# Mutating an antibody Fv against a Mycenaceae SAM domain-containing protein

Target sequence: MSSQSAARSISIAGKTIPVPVLTVEKFCTEYALGEEIQKLLEDAKFQSAGALLEVAEGDLEKAGFKLGQIAELKRALREFLAPELAK

Starting Fv: VH: QVQLQQSGAEVKKPGESLKISCKGSGYSLTGFIFGWVRQMPGKGLEWMGIIVPGLDEIRYSPSFQGQVTISADKSISTAYMQWSSLKASDTAMYYCARYDLFPRKGGRYRPTLIMAIWGQGTMVTVSS VL: DIQMTQSPSTLSASVGDRVTITCRASQSIGSDLAWYQQKPGKAPKLLIYQASNLQSGVPSRFSGSESGTEFTLTISSLQPDDFATYYCQQTNSLPRTFGQGTKLEIK

Computed backbone of the complex, before any changes:
Amino acid sequence: MSSQSAARSISIAGKTIPVPVLTVEKFCTEYALGEEIQKLLEDAKFQSAGALLEVAEGDLEKAGFKLGQIAELKRALREFLAPELAK
Amino acid sequence: QVQLQQSGAEVKKPGESLKISCKGSGYSLTGFIFGWVRQMPGKGLEWMGIIVPGLDEIRYSPSFQGQVTISADKSISTAYMQWSSLKASDTAMYYCARYDLFPRKGGRYRPTLIMAIWGQGTMVTVSS
Amino acid sequence: DIQMTQSPSTLSASVGDRVTITCRASQSIGSDLAWYQQKPGKAPKLLIYQASNLQSGVPSRFSGSESGTEFTLTISSLQPDDFATYYCQQTNSLPRTFGQGTKLEIK
Repeated sequence: MSSQSAARSISIAGKTIPVPVLTVEKFCTEYALGEEIQKLLEDAKFQSAGALLEVAEGDLEKAGFKLGQIAELKRALREFLAPELAK
Repeated sequence: QVQLQQSGAEVKKPGESLKISCKGSGYSLTGFIFGWVRQMPGKGLEWMGIIVPGLDEIRYSPSFQGQVTISADKSISTAYMQWSSLKASDTAMYYCARYDLFPRKGGRYRPTLIMAIWGQGTMVTVSS
Repeated sequence: DIQMTQSPSTLSASVGDRVTITCRASQSIGSDLAWYQQKPGKAPKLLIYQASNLQSGVPSRFSGSESGTEFTLTISSLQPDDFATYYCQQTNSLPRTFGQGTKLEIK
């Protein structure tokens, strides 16, 4: 884990405060990813949607994701980030 | 520790084309989200646009839409900015920056995008 | 587009002074504001995100606050390394507009 990743926690008055995260289960449900993708994510030990944002595409391939499943993950992540890319 | 490397300074004439680059290290699905910022000599920072190569998303500031092209090559973790015909008014320092994902205040789970790591800048001079 | 108005444009101060720079958004942006420091000939450096959260590696003399659409960057005891130009940027929506900057000069 890089020290640069500390940005996923908020520091207030010198204390690191965790913020709510979207679990893999809720992410897969909300974005219609299905049970196979959910199992692959859980088997690879992802605990949240946020963790997917740090993963290289090749690492997903090594973890057993197929081409179509990677495409569906990208769709889901695009929808997840869509508010940040809107006017 | 993460570094962005921008291509070297350019001296060009009006009407010439130009493509400048910004290379990151490593690659992830959304970990290489790049933004471009213009700074004209003696002036402030101007946001030009954002590209999310892993998700094939590009957005421009209305002020720069149609004037430049932002692109990326995911295989070499490199973003580009390109002019088809330079003008003297394009003379400026051009920064690329990597967006990073930060938590939002108020307990919301969707991250916000902040320009956290900046390249050294590419000076572009366009003169007769 | 959301306009960001910084004040003052230039500020003269001495080492040890407490300085305050303000930025006002033309509409509500919640806490979606970042502060950057830029020294001559160098790239900007992120100081503060989400109005008040200190970026890793930034000295604790820097702090940020908000009230409505007004945002404040404070340096509690100015050091020689702090003479620079400071920019706010709204991070709420596109385009991610910057303020015009505040140049902090040695008195």

The target is a SAM domain-containing protein from Mycenaceae, possibly a single domain of it. The Fv's heavy-chain CDR-H1 starts against target Leu53 and Val55, CDR-H2 meets the helix bearing Lys74 and Arg78, and CDR-H3 and light-chain CDR-L3 converge around target Glu84 and Leu85. Numbering is sequential along each chain.

All structures and mutational effects here are computed, not measured. Each round is compared with the best design so far, the reference, and mutations are dropped unless they improve on it.

## Round 1: heavy-chain 52

Heavy-chain valine 52, which rests against target Leu85, goes to serine. Under this variant, the predicted interaction is essentially unaffected. Serine finds no lasting partner, the pose shifts, and heavy-chain Glu57 loses its salt bridge to target Arg78. These contacts seem dispensable at this stage.

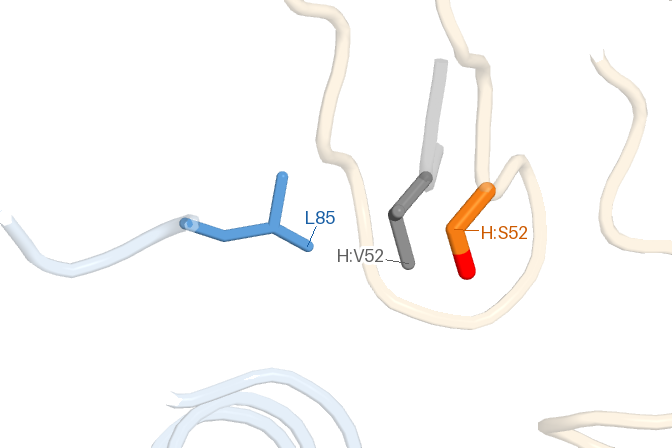
Heavy-chain valine 52 to serine beside target Leu85, with the old side chain gray, the new one orange and target residues blue. In every panel, a dashed line is a polar contact in that particular model; the text counts only contacts that most of the models share.

## Round 2: heavy-chain 32

We mutate heavy-chain phenylalanine 32, which has no persistent target contact, to glycine. Carrying it, the Fv is predicted to bind far more strongly and becomes the reference. Glycine makes no steady contact either, but heavy-chain Arg110 gains a salt bridge to target Glu30, and light-chain Leu94 reaches target Ala86. The benefit looks indirect: removing the ring may let CDR-H1 settle more easily.

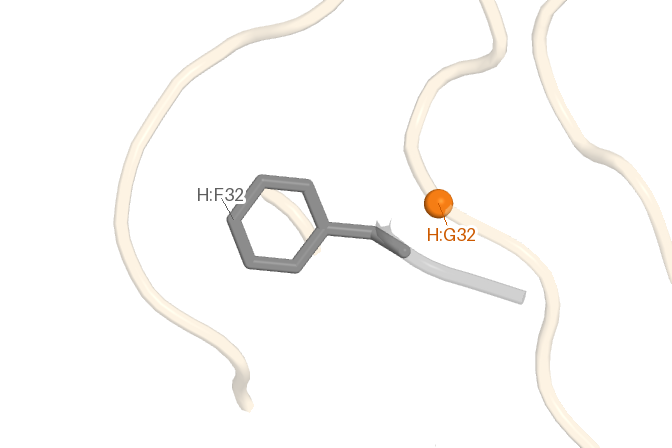
Heavy-chain phenylalanine 32 to glycine, with no target residue close enough to draw.

## Round 3: heavy-chain 28 and light-chain 91

Heavy-chain serine 28 goes to threonine and light-chain threonine 91 to arginine. The serine hydrogen-bonds to the target's Leu53 backbone and leans on Glu54; the threonine grazes target Glu84. Predicted affinity hardly moves. Thr28 retains packing without the hydrogen bond. Light-chain Arg91 pairs with target Glu84 while light-chain Arg96 loses that salt bridge, suggesting an exchange of partners with no net gain.

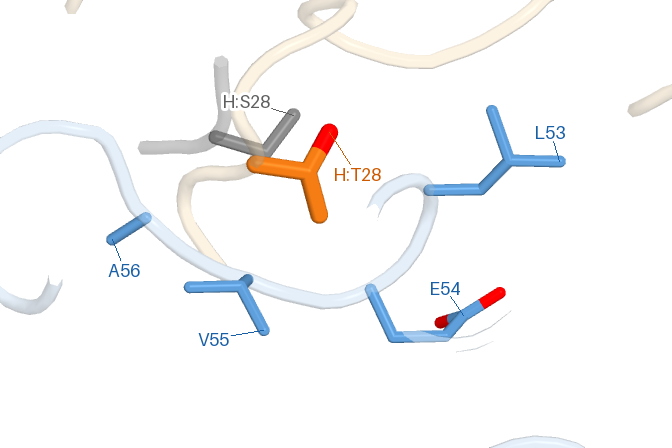
Heavy-chain serine 28 to threonine beside target Leu53, Glu54, Val55 and Ala56.

## Round 4: heavy-chain 54 and light-chain 96

Heavy-chain glycine 54, just brushing target Lys74, goes to aspartate. Light-chain arginine 96, which binds both the carboxylate and backbone of target Glu84, goes to lysine. With this pair, the modelled interaction is disfavoured. The pose shifts, Asp54 lies near the equally negative target Glu57, and Lys96 keeps only the salt bridge. Repulsion, the lost backbone bond or both could be responsible.

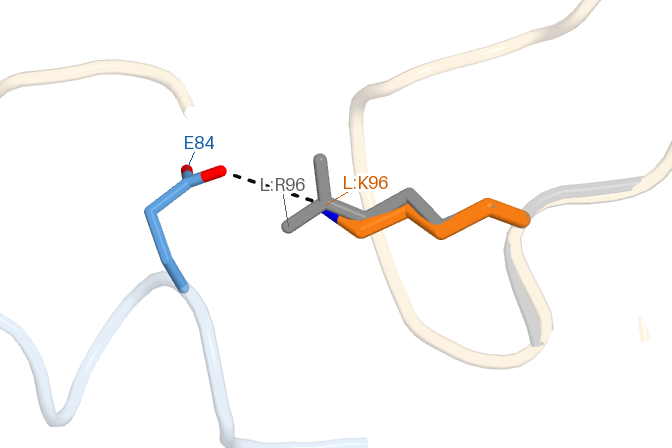
Light-chain arginine 96 to lysine at target Glu84, with the old binder overlaid on the new pose.

## Round 5: heavy-chain 54 and 101

Heavy-chain glycine 54, at the fringe of target Lys74, goes to glutamine, and heavy-chain leucine 101, against target Leu53, to phenylalanine. The predicted interaction matches the reference's. Gln54 hydrogen-bonds to the target's Val55 backbone, and Phe101 spreads over target Gly50, Leu53, Phe80 and Leu81. However, heavy-chain Ser28 and Leu29 lose their bonds to the target backbone, perhaps cancelling the gains.

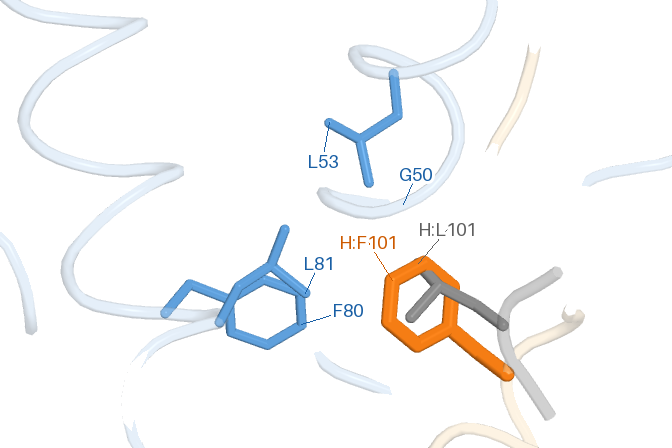
Heavy-chain leucine 101 to phenylalanine among target Gly50, Leu53, Phe80 and Leu81.

## Round 6: heavy-chain 50

Heavy-chain isoleucine 50, packed against target Leu85, goes to glutamate. The prediction flags a large affinity loss. Glutamate finds no stable partner, the pose moves, and heavy-chain Glu57 and Arg59 also let go of Leu85. A carboxylate probably cannot replace the hydrophobic surface that seats this leucine.

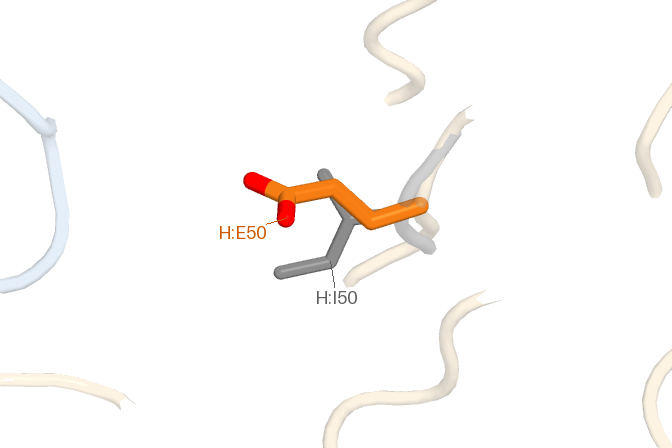
Heavy-chain isoleucine 50 to glutamate, with the old binder overlaid on the new pose and no target residue near enough to draw.

## Round 7: heavy-chain 113 and light-chain 93

Heavy-chain leucine 113 goes to histidine and light-chain serine 93 to valine. The leucine contacts target Leu81 and Glu84, bonding to the latter through its backbone; the serine skims target Ala86 and Lys87. Under this variant, the predicted interaction is strongly disfavoured. The complex cannot be placed reliably, so new contacts are unreadable. The well-packed leucine is the likelier loss, though neither mutation is tested alone.

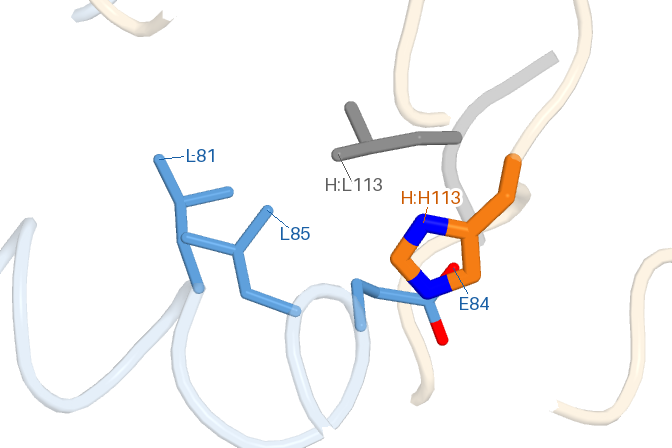
Heavy-chain leucine 113 to histidine, overlaid on the earlier pose beside target Leu81, Glu84 and Leu85.

## Round 8: heavy-chain 54

Heavy-chain glycine 54, only grazing target Lys74, goes to leucine. Carrying it, the Fv has a far stronger predicted interaction and becomes the reference. Leu54 packs against target Glu57 as the pose shifts. Heavy-chain Leu29 leaves Glu57, and it and Ser28 give up their bonds to the target backbone. Instead, heavy-chain Gly31 and Gly32 pair backbone to backbone with target Glu54 and Leu53, and heavy-chain Thr30 hydrogen-bonds to target Asp59.

Leucine apparently takes over Leu29's hydrophobic role, letting CDR-H1 realign. Aspartate and glutamine would suit that role less well, though both were tried alongside other mutations.

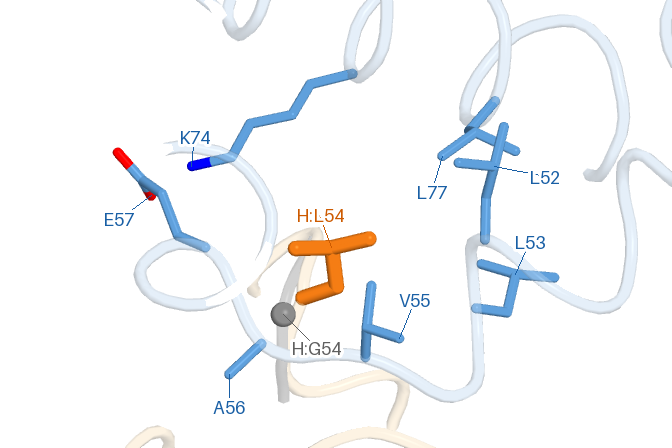
Heavy-chain glycine 54 to leucine near target Val55, Glu57, Lys74 and Leu77, with the old binder overlaid on the new pose.

## Round 9: light-chain 93

Light-chain serine 93, now without a steady target partner, goes to arginine. Affinity is expected to stay about level. Arg93 lies against target Lys87, and light-chain Leu94 gains packing and a backbone bond with target Ala86. Contacts with this terminal tail seem to add little, perhaps because it is mobile.

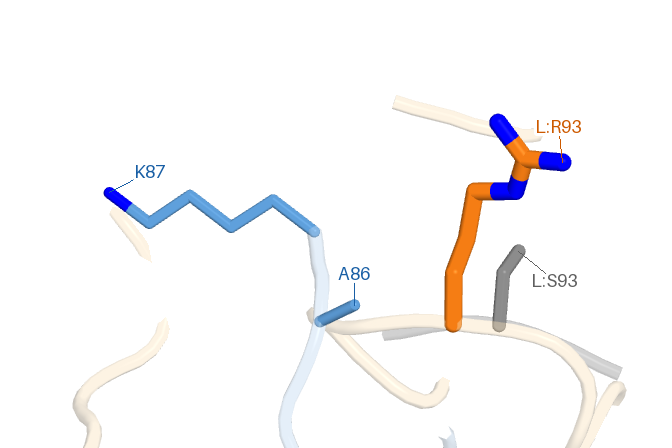
Light-chain serine 93 to arginine beside target Ala86 and Lys87.

## Round 10: heavy-chain 33 and 105

Heavy-chain isoleucine 33, touching target Leu53, goes to valine, and heavy-chain lysine 105, with no lasting contact, to phenylalanine. The modelled interaction is largely unaffected. Valine still reaches Leu53 and Phe105 stays unengaged, so the packing seems preserved. Heavy-chain Thr112 adds a hydrogen bond to target Glu84 without evident benefit.

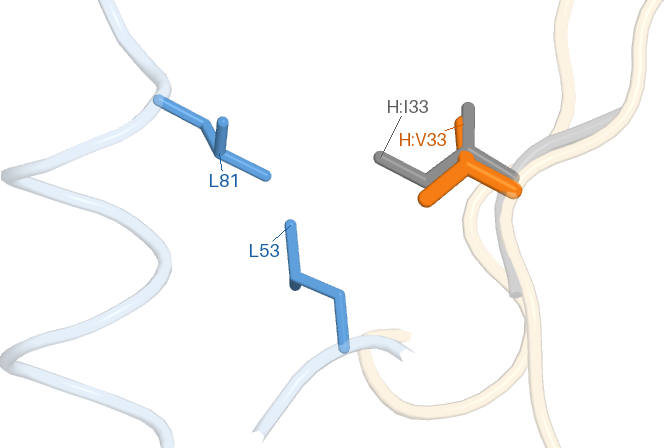
Heavy-chain isoleucine 33 to valine beside target Leu53 and Leu81.

## Round 11: light-chain 56

Light-chain serine 56, which does not hold the target, goes to asparagine. The variant's predicted binding matches the reference's. Asparagine merely brushes target Thr16, probably too lightly to matter.

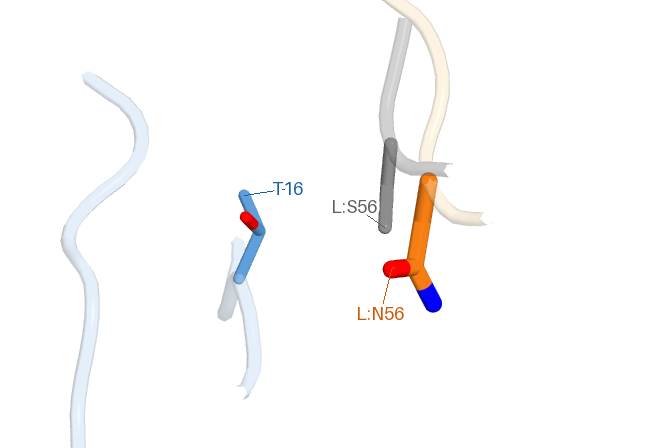
Light-chain serine 56 to asparagine near target Thr16.

## Round 12: heavy-chain 28 and 30

Heavy-chain serine 28 goes to asparagine and heavy-chain threonine 30 to aspartate. The serine grazes target Glu54; the threonine hydrogen-bonds to target Asp59 and the Ala56 backbone. No real affinity change is predicted. Asn28 disengages, and Asp30 trades those bonds for an unfavourable approach to Asp59. A new salt bridge between heavy-chain Asp100 and target Arg8 may compensate.

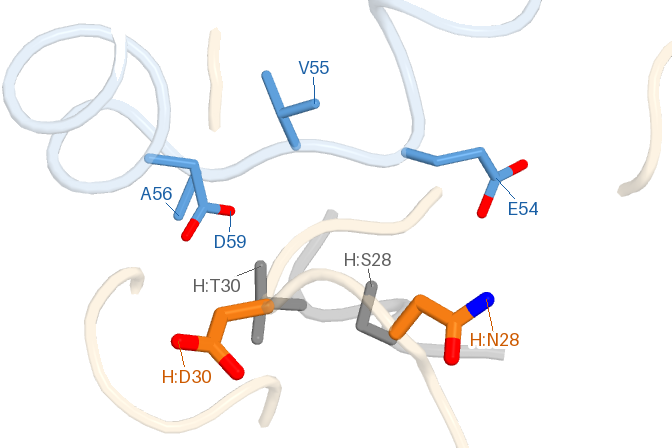
Heavy-chain threonine 30 to aspartate and serine 28 to asparagine near target Glu54, Val55, Ala56 and Asp59.

## Round 13: light-chain 93

Light-chain serine 93, free of steady target contact, goes to phenylalanine. Under this variant, the computed interaction is about the same. The ring finds no partner, although heavy-chain Thr112 again bonds to target Glu84. As with arginine, this peripheral position appears tolerant.

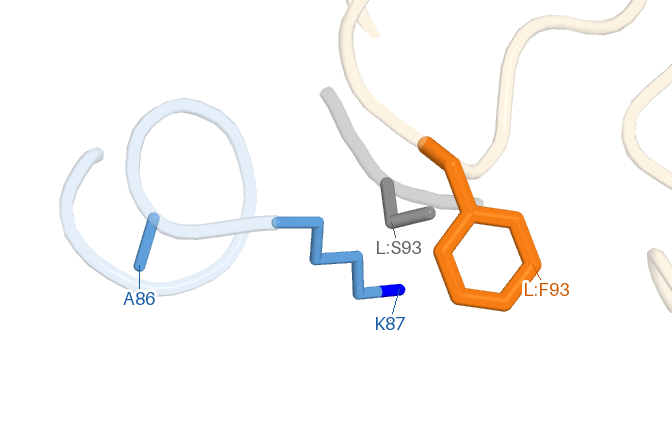
Light-chain serine 93 to phenylalanine near target Ala86 and Lys87.

## Round 14: heavy-chain 109

Heavy-chain tyrosine 109, resting on target Leu22, goes to aspartate. Carrying it, the Fv is predicted to bind much like the reference. Aspartate forms a salt bridge with target Lys26 but also approaches target Glu30, so repulsion and lost packing plausibly offset the attraction.

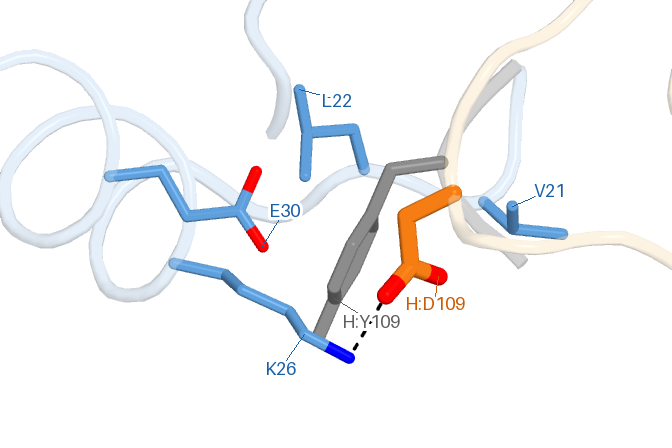
Heavy-chain tyrosine 109 to aspartate near target Val21, Leu22, Lys26 and Glu30.

## Round 15: heavy-chain 53 and 98

Heavy-chain proline 53, without a regular target contact, goes to alanine, and heavy-chain arginine 98, salt-bridged to target Glu54, to histidine. The prediction flags an affinity gain, and both mutations enter the reference. Ala53 remains unengaged, while His98 hydrogen-bonds to Glu54. Heavy-chain Asp100 no longer crowds that glutamate, and heavy-chain Thr30 gains a backbone bond to it and packing on target Ala56. Reduced repulsion and a better-seated CDR-H1 could explain the gain, but neither mutation can take sole credit.

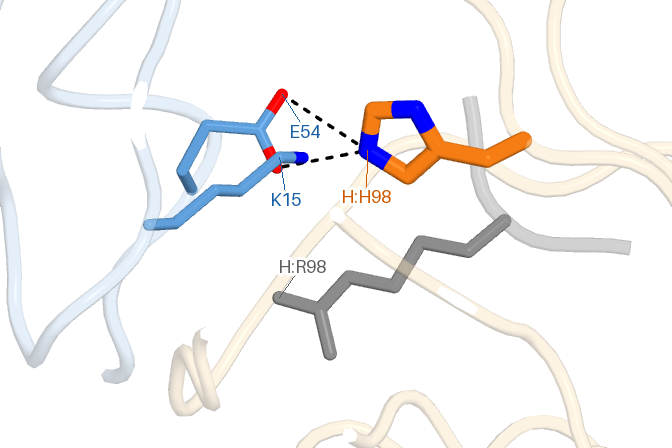
Heavy-chain arginine 98 to histidine near target Lys15 and Glu54.

## Round 16: heavy-chain 111

Heavy-chain proline 111, lying against target Val21 and Phe80, goes to methionine. Here the predicted interaction is disfavoured. Methionine keeps only Phe80 and the pose shifts. Heavy-chain Arg110 leaves target Pro83, and heavy-chain Asp100 again nears target Glu54, despite new CDR-H3 contacts with target Arg8. Proline's rigidity probably helps hold this loop in shape.

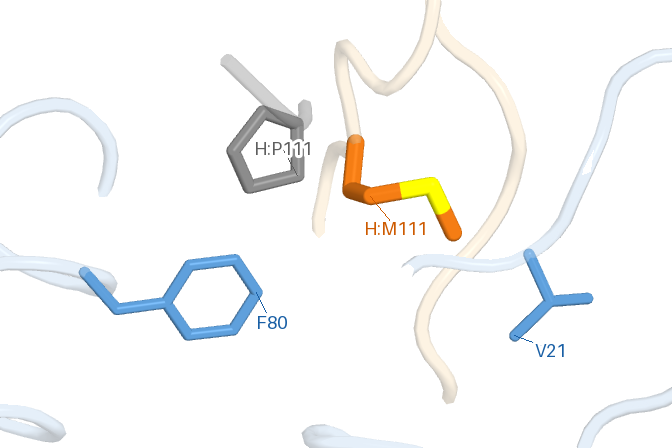
Heavy-chain proline 111 to methionine beside target Val21 and Phe80.

## Round 17: heavy-chain 32 and 33

Heavy-chain glycine 32 goes to phenylalanine and heavy-chain isoleucine 33 to leucine. Both meet target Leu53, the glycine through a backbone bond and the isoleucine through packing. Carrying the pair, the Fv has a far weaker predicted interaction. Leu33 still touches Leu53 and Phe32 leans on target Glu54, but the pose shifts and the backbone bonds from heavy-chain 31 and 32 disappear. Round 2 makes the restored ring the main suspect, although Leu33 may contribute.

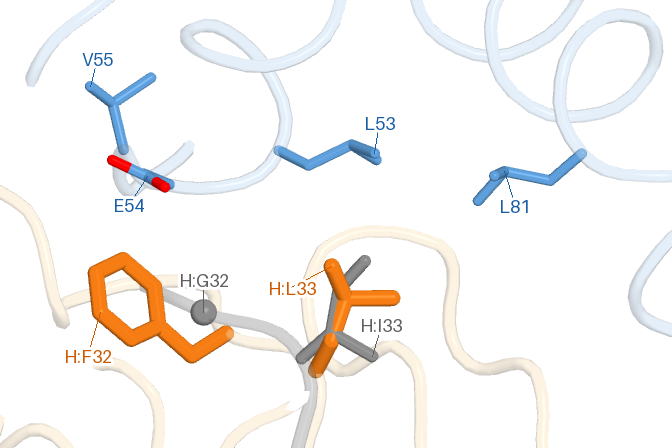
Heavy-chain glycine 32 to phenylalanine and isoleucine 33 to leucine near target Leu53, Glu54, Val55 and Leu81.

## Round 18: light-chain 54

Light-chain leucine 54, with no sustained target contact, goes to phenylalanine. Predicted affinity is practically unchanged. The ring stays out of the interface, which probably explains why; heavy-chain Leu101 picks up target Leu53 to no apparent advantage.

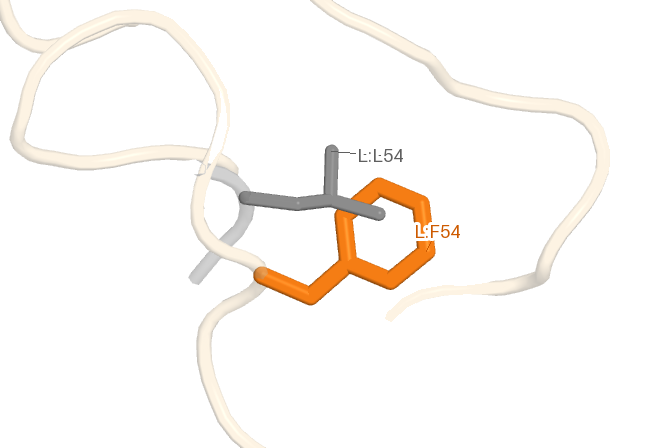
Light-chain leucine 54 to phenylalanine, with no target residue close enough to draw.

## What this target wants

The best design comes from round 15 and carries four heavy-chain mutations: phenylalanine 32 to glycine, proline 53 to alanine, glycine 54 to leucine and arginine 98 to histidine. Its interface is confidently modelled, and its predicted binding is far better than the starting Fv's.

Final Fv: VH: QVQLQQSGAEVKKPGESLKISCKGSGYSLTGGIFGWVRQMPGKGLEWMGIIVALLDEIRYSPSFQGQVTISADKSISTAYMQWSSLKASDTAMYYCAHYDLFPRKGGRYRPTLIMAIWGQGTMVTVSS VL: DIQMTQSPSTLSASVGDRVTITCRASQSIGSDLAWYQQKPGKAPKLLIYQASNLQSGVPSRFSGSESGTEFTLTISSLQPDDFATYYCQQTNSLPRTFGQGTKLEIK

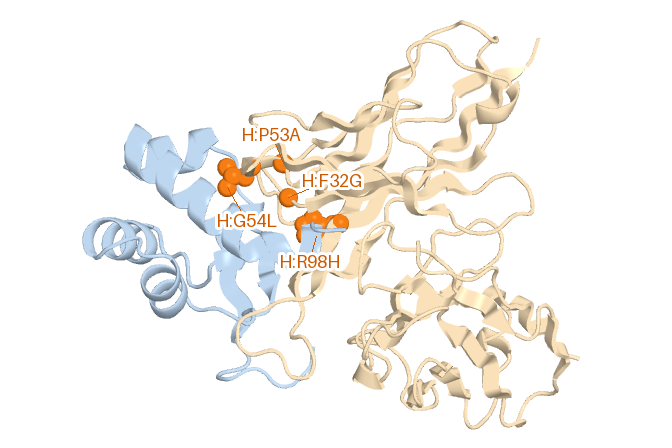
The final complex, with the target pale blue, the binder pale orange and side chains that differ from the start as orange spheres.

The predictions favour glycine at heavy-chain 32, in a CDR-H1 that pairs with the backbone of target Leu53 and Glu54. They favour leucine at heavy-chain 54, against target Glu57, Leu60 and Lys74, and heavy-chain Ala53 and His98 as a pair. Hydrophobic heavy-chain Ile50 should stay against target Leu85, rigid heavy-chain Pro111 against target Val21 and Phe80, and probably heavy-chain Leu113 against target Glu84. That glutamate is also held by heavy-chain Arg104 and Arg110 and light-chain Arg96, though their individual worth is untested.

The predictions argue against a ring at heavy-chain 32, a carboxylate at heavy-chain 50 or, less certainly, 54, and a flexible replacement for heavy-chain Pro111. Added peripheral contacts and exchanged salt bridges bring little predicted benefit compared with close backbone pairing and well-placed hydrophobic side chains.